Designing a minibinder for an HTH GntR-type domain

The binder covers a surface of the HTH gntR-type domain-containing protein made of helices, short strands and their connecting loops, where arginines and polar side chains surround a partly nonpolar patch. All structures and binding effects described here come from computation, not experiment.

Target sequence: MIEYRIDKRSGVATYMQIIQQTRQALRLGLLVPGDRLPTAREVVEATAVNPNTVLKAYRELEREGLVEAKRGLGTFVRRSLATAQTAPGSPLRLELAAWMDRAHHAGLSREDVDALYGDVREERYPTGEGQF

Starting binder sequence: PTLEEVLERLRRAGNDDLAEYVDAFARQMNLSEREIAAYARLLDRYLRRHGGTLTEAQADEANQRFAEIIASGDLEAVFAQ

Predicted complex (target, then binder):
Amino acid sequence: MIEYRIDKRSGVATYMQIIQQTRQALRLGLLVPGDRLPTAREVVEATAVNPNTVLKAYRELEREGLVEAKRGLGTFVRRSLATAQTAPGSPLRLELAAWMDRAHHAGLSREDVDALYGDVREERYPTGEGQF
Amino acid sequence: PTLEEVLERLRRAGNDDLAEYVDAFARQMNLSEREIAAYARLLDRYLRRHGGTLTEAQADEANQRFAEIIASGDLEAVFAQ
């Protein structure tokens, strides 16, 4: 089951963090149609987030058709966002894992990996703003 | 009153959005039958206090209060009203 990780220092609204983490799990194939999300009560208990914030996030996901609340049963994934190239076991994922193994063997810390990845990502996928 | 009676009252008054909002809270929190009964009593009290309807902020206050009651395990405080 997905575990939400809330960072109150991130500058991203808490309800948006829940939405973004759900979408990420859907894109990576970690959540698939039929999977159950934690109830809003379970999220509040785990994260101390305001229940109305969780409600707002889940209603938005439901409005987008990604999840569906079934009374007495819970909230379930309705649609996937995954592609073959981001799913577990894909060639690209395996290549990234192999690279991560080499980075770890080379002594890179988590922060070093984050910095290097972010730099290369920005180079290949600029934010779409004018870089004149 | 039951939650269904509260919802029907809200819908008859033209407050369909509020009715769906509070019903969604009950669904997403996966409330037990006893908790639903307590929630309906709390909602009824808020509605009477505010003239038969609630703003979104007032509904949020009720939801937050009820979540605190569940966390403390004190549903009896609601029924004692």
């Amino acid at each position: 089951m997905i575990e939400y990780r809330i960072d109150k220092r991130s500058g991203v609204a808490t309800y948006m963090q829940i939405i973004q983490q759900t979408r990420q799990a859907l894109r990576l194939g970690l959540l698939v149609p039929g999977d159950r999300l934690p109830t809003a009560r379970e999220v509040v208990e785990a994260t101390a987030v305001n229940p109305n914030t969780v409600l707002k996030a889940y209603r938005e996901l439901e409005r987008e058709g990604l999840v569906e609340a079934k009374r007495g049963l819970g909230t379930f994934v309705r649609r996937s966002l995954a592609t073959a190239q981001t799913a577990p076991g894909s060639p690209l994922r395996l290549e990234l894992a192999a690279w991560m193994d080499r980075a770890h063997h080379a002594g890179l810390s988590r922060e070093d990996v984050d910095a290097l990845y972010g730099d290369v990502r920005e180079e290949r996928y600029p934010t779409g703003e004018g870089q004149f | 009153p039951t939650l269904e009676e509260v919802l029907e009252r809200l819908r008859r008054a033209g407050n369909d959005d509020l009715a769906e909002y509070v019903d969604a809270f009950a669904r997403q929190m996966n409330l037990s039958e006893r908790e639903i009964a307590a929630y309906a009593r709390l909602l009824d009290r808020y509605l009477r206090r505010h003239g038969g309807t609630l703003t979104e902020a007032q509904a949020d206050e009720a939801n937050q209060r009820f979540a605190e009651i569940i966390a403390s395990g004190d549903l009896e405080a609601v029924f004692a009203q």

The helical, 81-residue binder meets the target through its second, third and fourth helices and a loop. Each variant makes one change to the template, the best design so far.

What happens when binder alanine 67 is changed to glycine? Predicted binding is greatly reduced. Ala67, in helix 4, rests against target Pro51, whereas the glycine variant has no reliable placement on the target. Glycine removes a methyl group and tends to loosen helices, and either could be responsible.

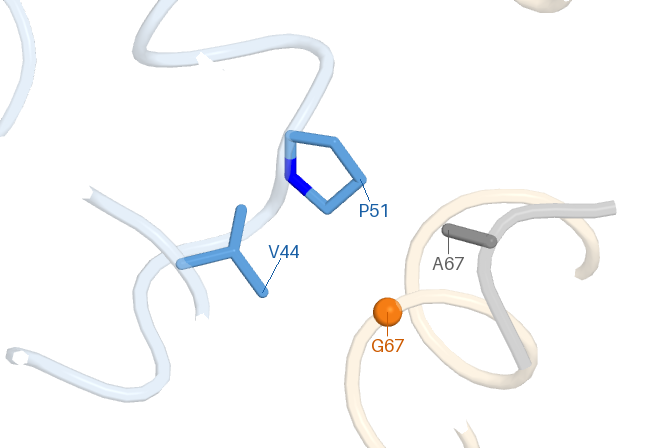
Alanine 67 to glycine near target Val44 and Pro51, with the old side chain gray, the new one orange and target residues blue. In every panel, a dashed line is a polar contact in that particular model; the discussion ignores those that don't recur across predictions.

How does binder aspartate 23 to serine fare? Predicted binding is sharply reduced. Asp23, in helix 2, forms a salt bridge with target Arg71, and with serine the binding position becomes uncertain. A short, neutral side chain probably cannot stand in for that charge.

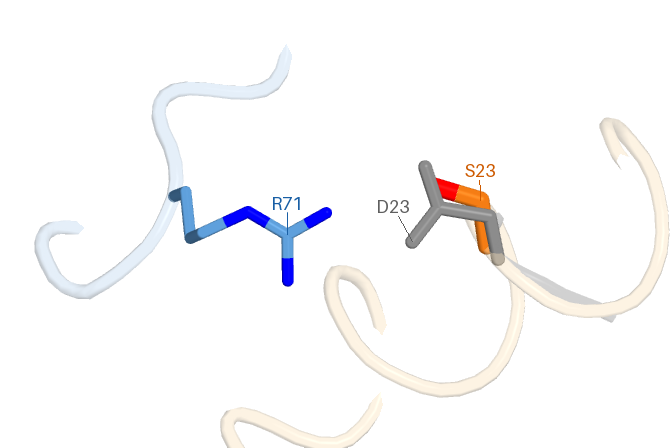
Aspartate 23 to serine near target Arg71, with the variant laid onto the earlier design's pose.

What does binder isoleucine 36 to glutamate do? It improves predicted binding. Ile36, in helix 3, has no consistent partner on the target, while glutamate forms a salt bridge with target Arg71, a likely source of the gain. Binder Arg27 and Asn30 add hydrogen bonds, although binder Tyr21 leaves target Leu55 and binder Asn63 loses its bond to target Asn52. This variant becomes the template.

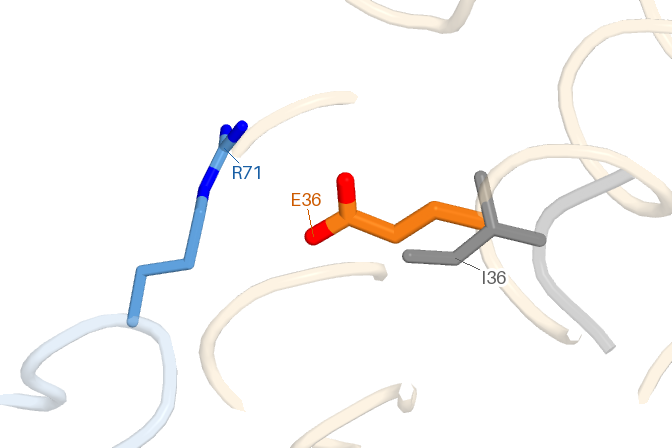
Isoleucine 36 to glutamate beside target Arg71.

What follows from binder methionine 29 to alanine? Predicted binding is greatly reduced. Met29, at the end of helix 2, lies against target Ala40 and Arg41 and hydrogen-bonds to the latter through its backbone. The alanine variant cannot be placed with confidence, suggesting that the long nonpolar side chain helps seat the binder.

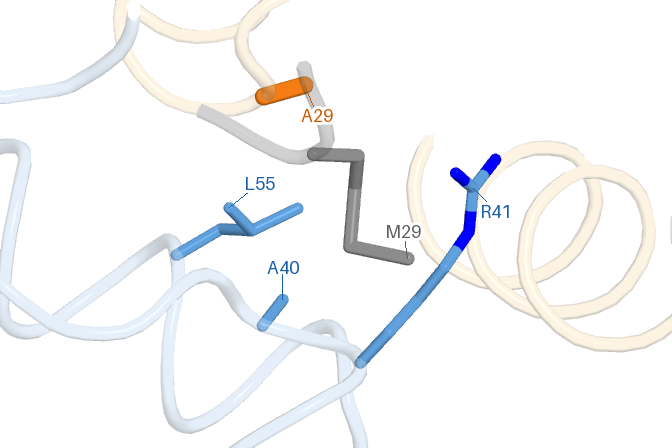
Methionine 29 to alanine near target Ala40, Arg41 and Leu55.

And binder glutamate 35 to tyrosine? The change reduces predicted binding severely. Glu35, in helix 3, makes a salt bridge with target Arg41, which a neutral aromatic ring cannot do. No dependable arrangement of the complex emerges.

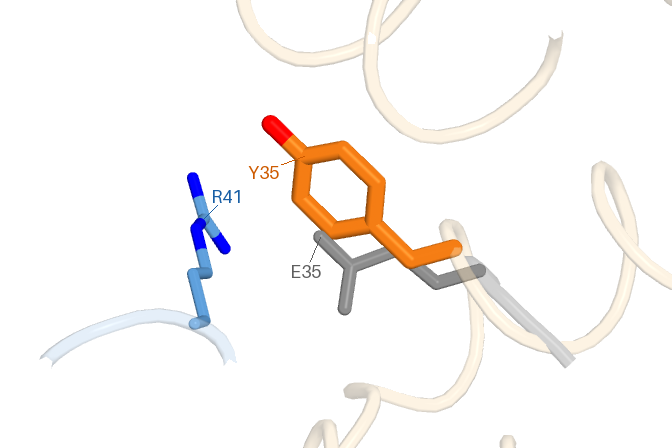
Glutamate 35 to tyrosine beside target Arg41.

What is the effect of binder glutamine 64 to alanine? Predicted binding is reduced. The amide of Gln64, in helix 4, hydrogen-bonds to target Asn50, while alanine only grazes target Asn52. Losing that polar link is the likely cost.

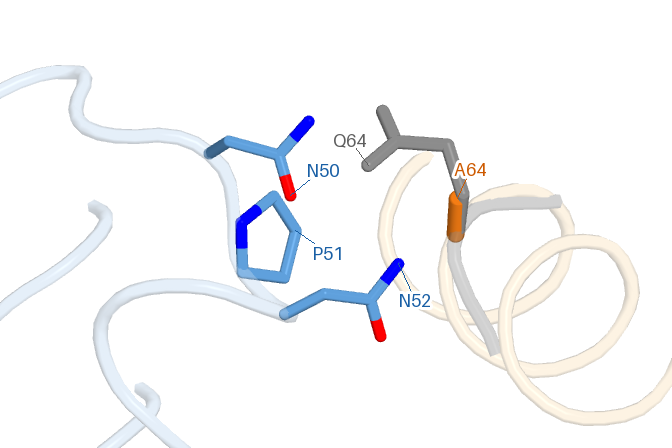
Glutamine 64 to alanine near target Asn50, Pro51 and Asn52.

How about binder leucine 3 to tryptophan? Predicted binding is improved. Both side chains, in helix 1, only brush target Arg71, so direct contact does not explain it. Elsewhere, binder Tyr21 regains target Leu55 and binder Asn63 regains target Asn52, though binder Arg27 comes near the similarly charged target Arg71. The larger ring may subtly shift the helices. Trp3 joins Glu36 in the template.

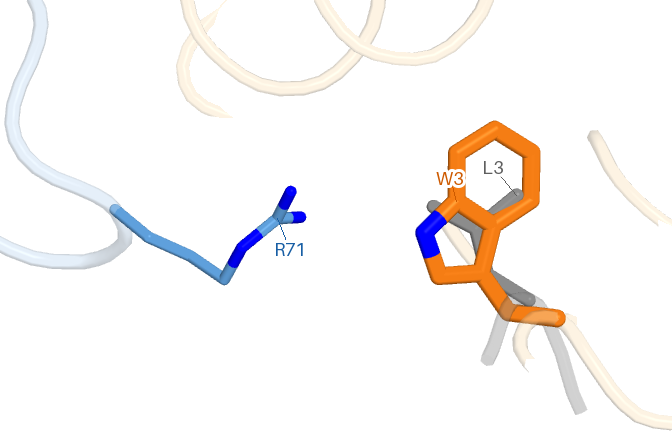
Leucine 3 to tryptophan near target Arg71.

What comes of binder glutamate 35 to aspartate? Predicted binding is strongly reduced. The salt bridge with target Arg41 survives, but binder Met29 and Asn30 lose their backbone hydrogen bonds to that arginine. The shorter acid may hold it in a position that no longer suits the backbone.

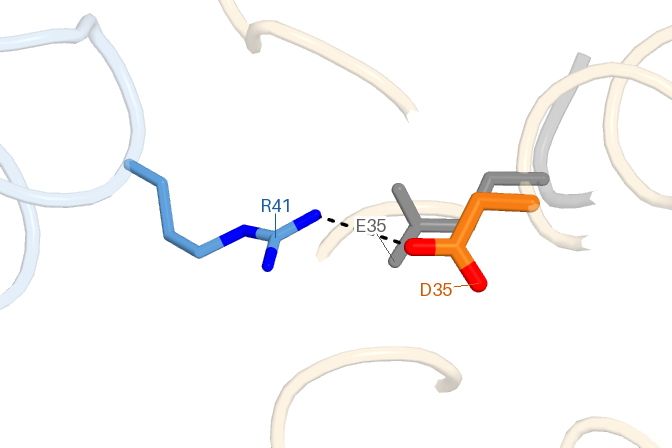
Glutamate 35 to aspartate beside target Arg41.

What does binder aspartate 23 to serine do in the present template? It reduces predicted binding, less drastically than before. Serine gives up the salt bridge to target Arg71 and finds no lasting replacement, and binder Asn30 loses its bond to target Arg41. Binder Glu36, now also paired with Arg71, may soften the loss.

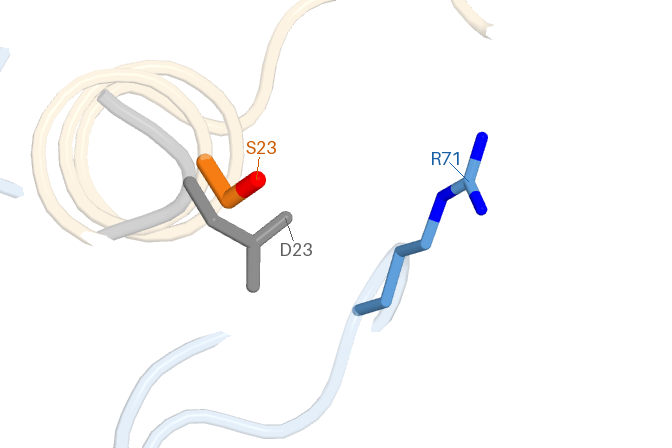
Aspartate 23 to serine beside target Arg71.

What happens with binder glutamine 28 to phenylalanine? Predicted binding is improved. Gln28, in helix 2, lies against target Leu55 and Tyr58 and hydrogen-bonds to target Glu62. Phenylalanine gives up that bond but keeps the packing and extends it to target Arg59, Glu62, Ala69 and Thr75, while the backbone bond to target Ala40 persists. The ring seems to fill this largely nonpolar site better than an amide. Binder Glu20 also gains a salt bridge with target Arg59, and Phe28 is carried forward.

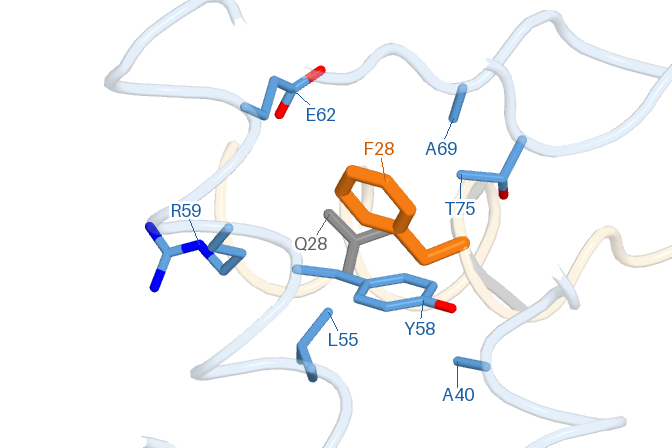
Glutamine 28 to phenylalanine among target Ala40, Leu55, Tyr58, Arg59, Glu62, Ala69 and Thr75.

How does binder aspartate 60 to proline turn out? Predicted binding is essentially unchanged. Asp60, in helix 4, both leans on target Asn52 and hydrogen-bonds to it through the backbone. Proline keeps only the bond, and binder Tyr21 adds another to Asn52, perhaps compensating. The template keeps Asp60.

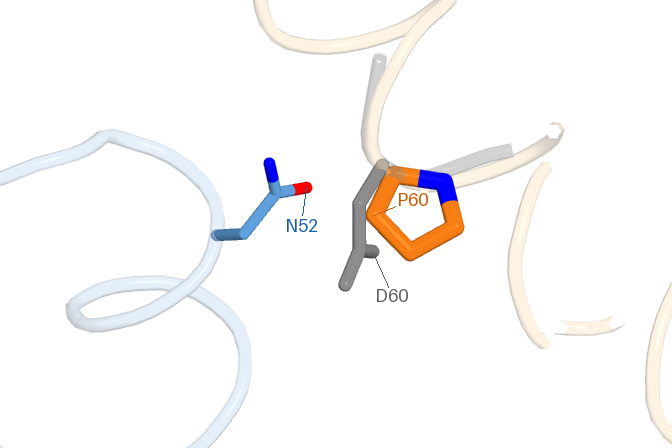
Aspartate 60 to proline beside target Asn52.

And binder aspartate 60 to glutamine? This leaves predicted binding about the same, so it is not adopted. Glutamine preserves both contacts with target Asn52, and binder Tyr21 again adds a hydrogen bond. The backbone link common to all three residues appears to matter more than the side chain.

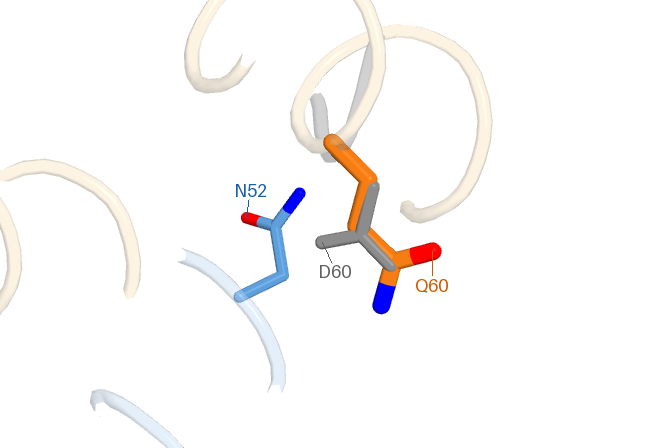
Aspartate 60 to glutamine beside target Asn52.

What results from binder glutamate 36 to aspartate? Predicted binding holds steady. The shorter acid still pairs with target Arg71. In the nearby binder loop, Asn30 trades packing on target Thr39 for a hydrogen bond to the backbone of target Gly72, and Leu31 makes a backbone bond to Arg71. This site seems to accommodate either length, and Glu36 stays.

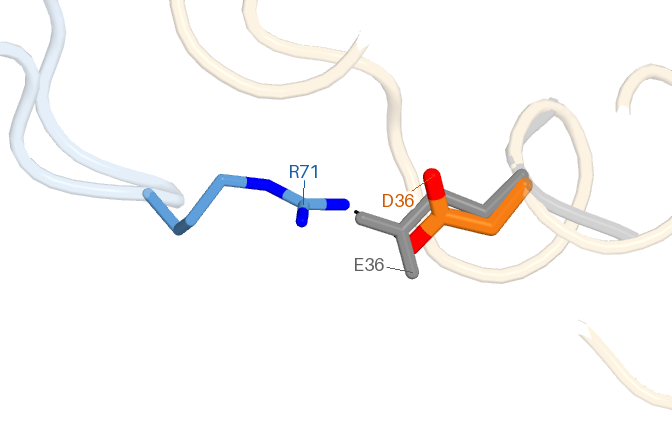
Glutamate 36 to aspartate beside target Arg71.

What about binder glutamate 36 to glutamine? Predicted binding is practically unchanged. A hydrogen bond to target Arg71 replaces the salt bridge, and binder Asn30 again reaches target Gly72. A polar partner apparently suffices here, even without a charge. The template remains as it is.

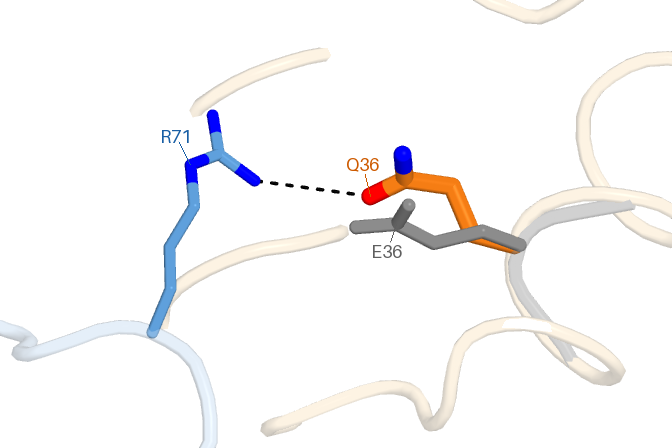
Glutamate 36 to glutamine beside target Arg71.

Where does binder glutamate 35 to lysine lead? Predicted binding is greatly reduced. A positive charge now faces target Arg41 in place of the salt bridge, and probably repels it. Binder Met29 and Asn30 lose their backbone bonds to Arg41, and binder Glu20 parts from target Arg59.

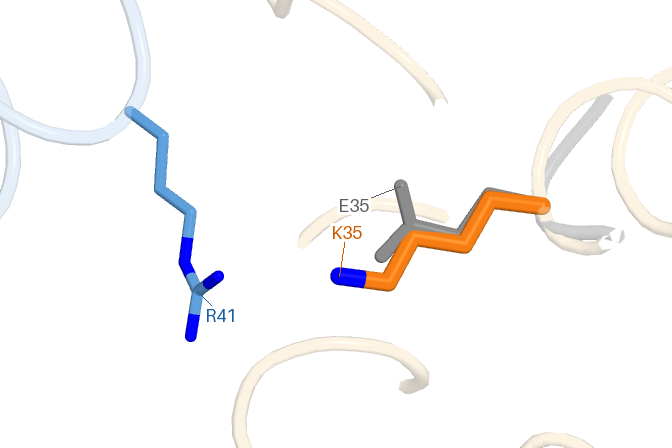
Glutamate 35 to lysine beside target Arg41.

What does binder alanine 24 to glutamine bring? Predicted binding stays much the same. Ala24, in helix 2, sits against target Arg59. Glutamine keeps that contact and adds hydrogen bonds to target Arg59 and Glu62, but binder Glu20 loses its salt bridge with Arg59. Gain and loss may cancel, and Ala24 is retained.

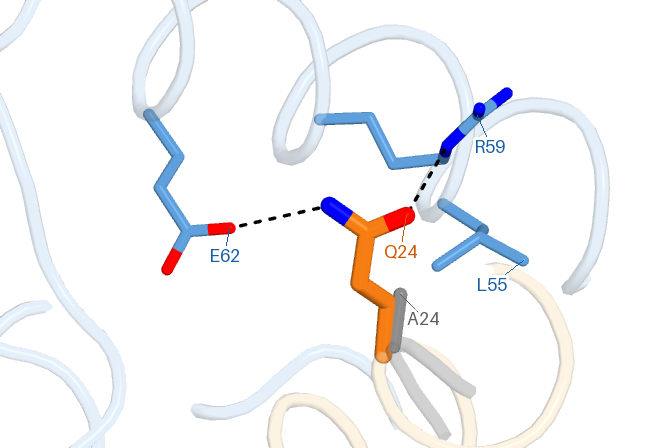
Alanine 24 to glutamine near target Leu55, Arg59 and Glu62.

How does binder glutamate 35 to phenylalanine fare? Predicted binding is reduced. The ring makes only a glancing contact with target Arg41 in place of the salt bridge. The backbone bonds from binder Met29 and Asn30 disappear, and binder Phe28 comes off target Leu55. The contacts do not explain why this costs less than aspartate does.

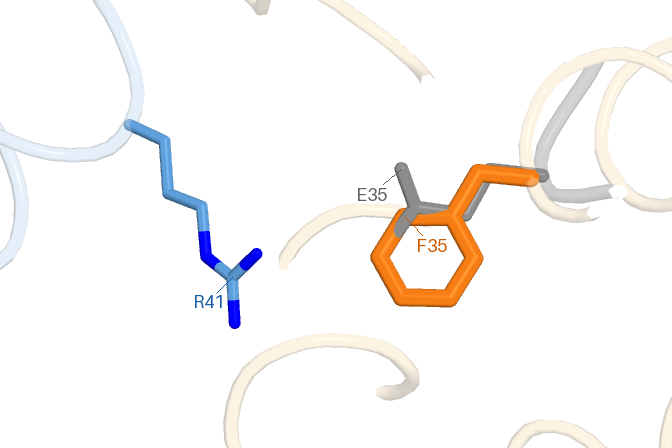
Glutamate 35 to phenylalanine beside target Arg41.

The best design overall combines isoleucine 36 to glutamate, leucine 3 to tryptophan and glutamine 28 to phenylalanine. Its predicted binding is greatly improved over the start, and its interface is modelled with confidence.

Final binder sequence: PTWEEVLERLRRAGNDDLAEYVDAFARFMNLSEREEAAYARLLDRYLRRHGGTLTEAQADEANQRFAEIIASGDLEAVFAQ

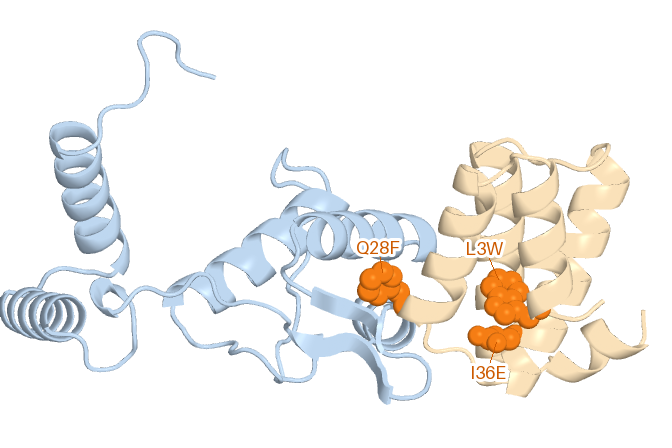
The whole final complex, with the target pale blue, the binder pale orange and side chains that differ from the start as orange spheres.

For this target, the predictions favor a nonpolar center ringed by polar partners for its arginines. Binder position 28 does better with phenylalanine than with glutamine against target Leu55 and Tyr58, with binder Tyr21 and Phe25 also covering Leu55. Position 29 favors the long methionine over target Ala40 and Arg41, and position 67 favors alanine against target Pro51. Tryptophan at position 3 helps, perhaps indirectly.

Target Arg41 calls for glutamate at binder position 35, together with backbone bonds from Met29 and Asn30. Target Arg71 is less particular, accepting either acid or glutamine at binder position 36. Binder Asp23 and Gln64 are worth keeping, though neither is among the final model's main contacts, while positions 24 and 60 tolerate the changes tried. The predictions argue against trimming positions 23, 29, 64 or 67, and against a shorter acid, an aromatic ring or a positive charge at position 35.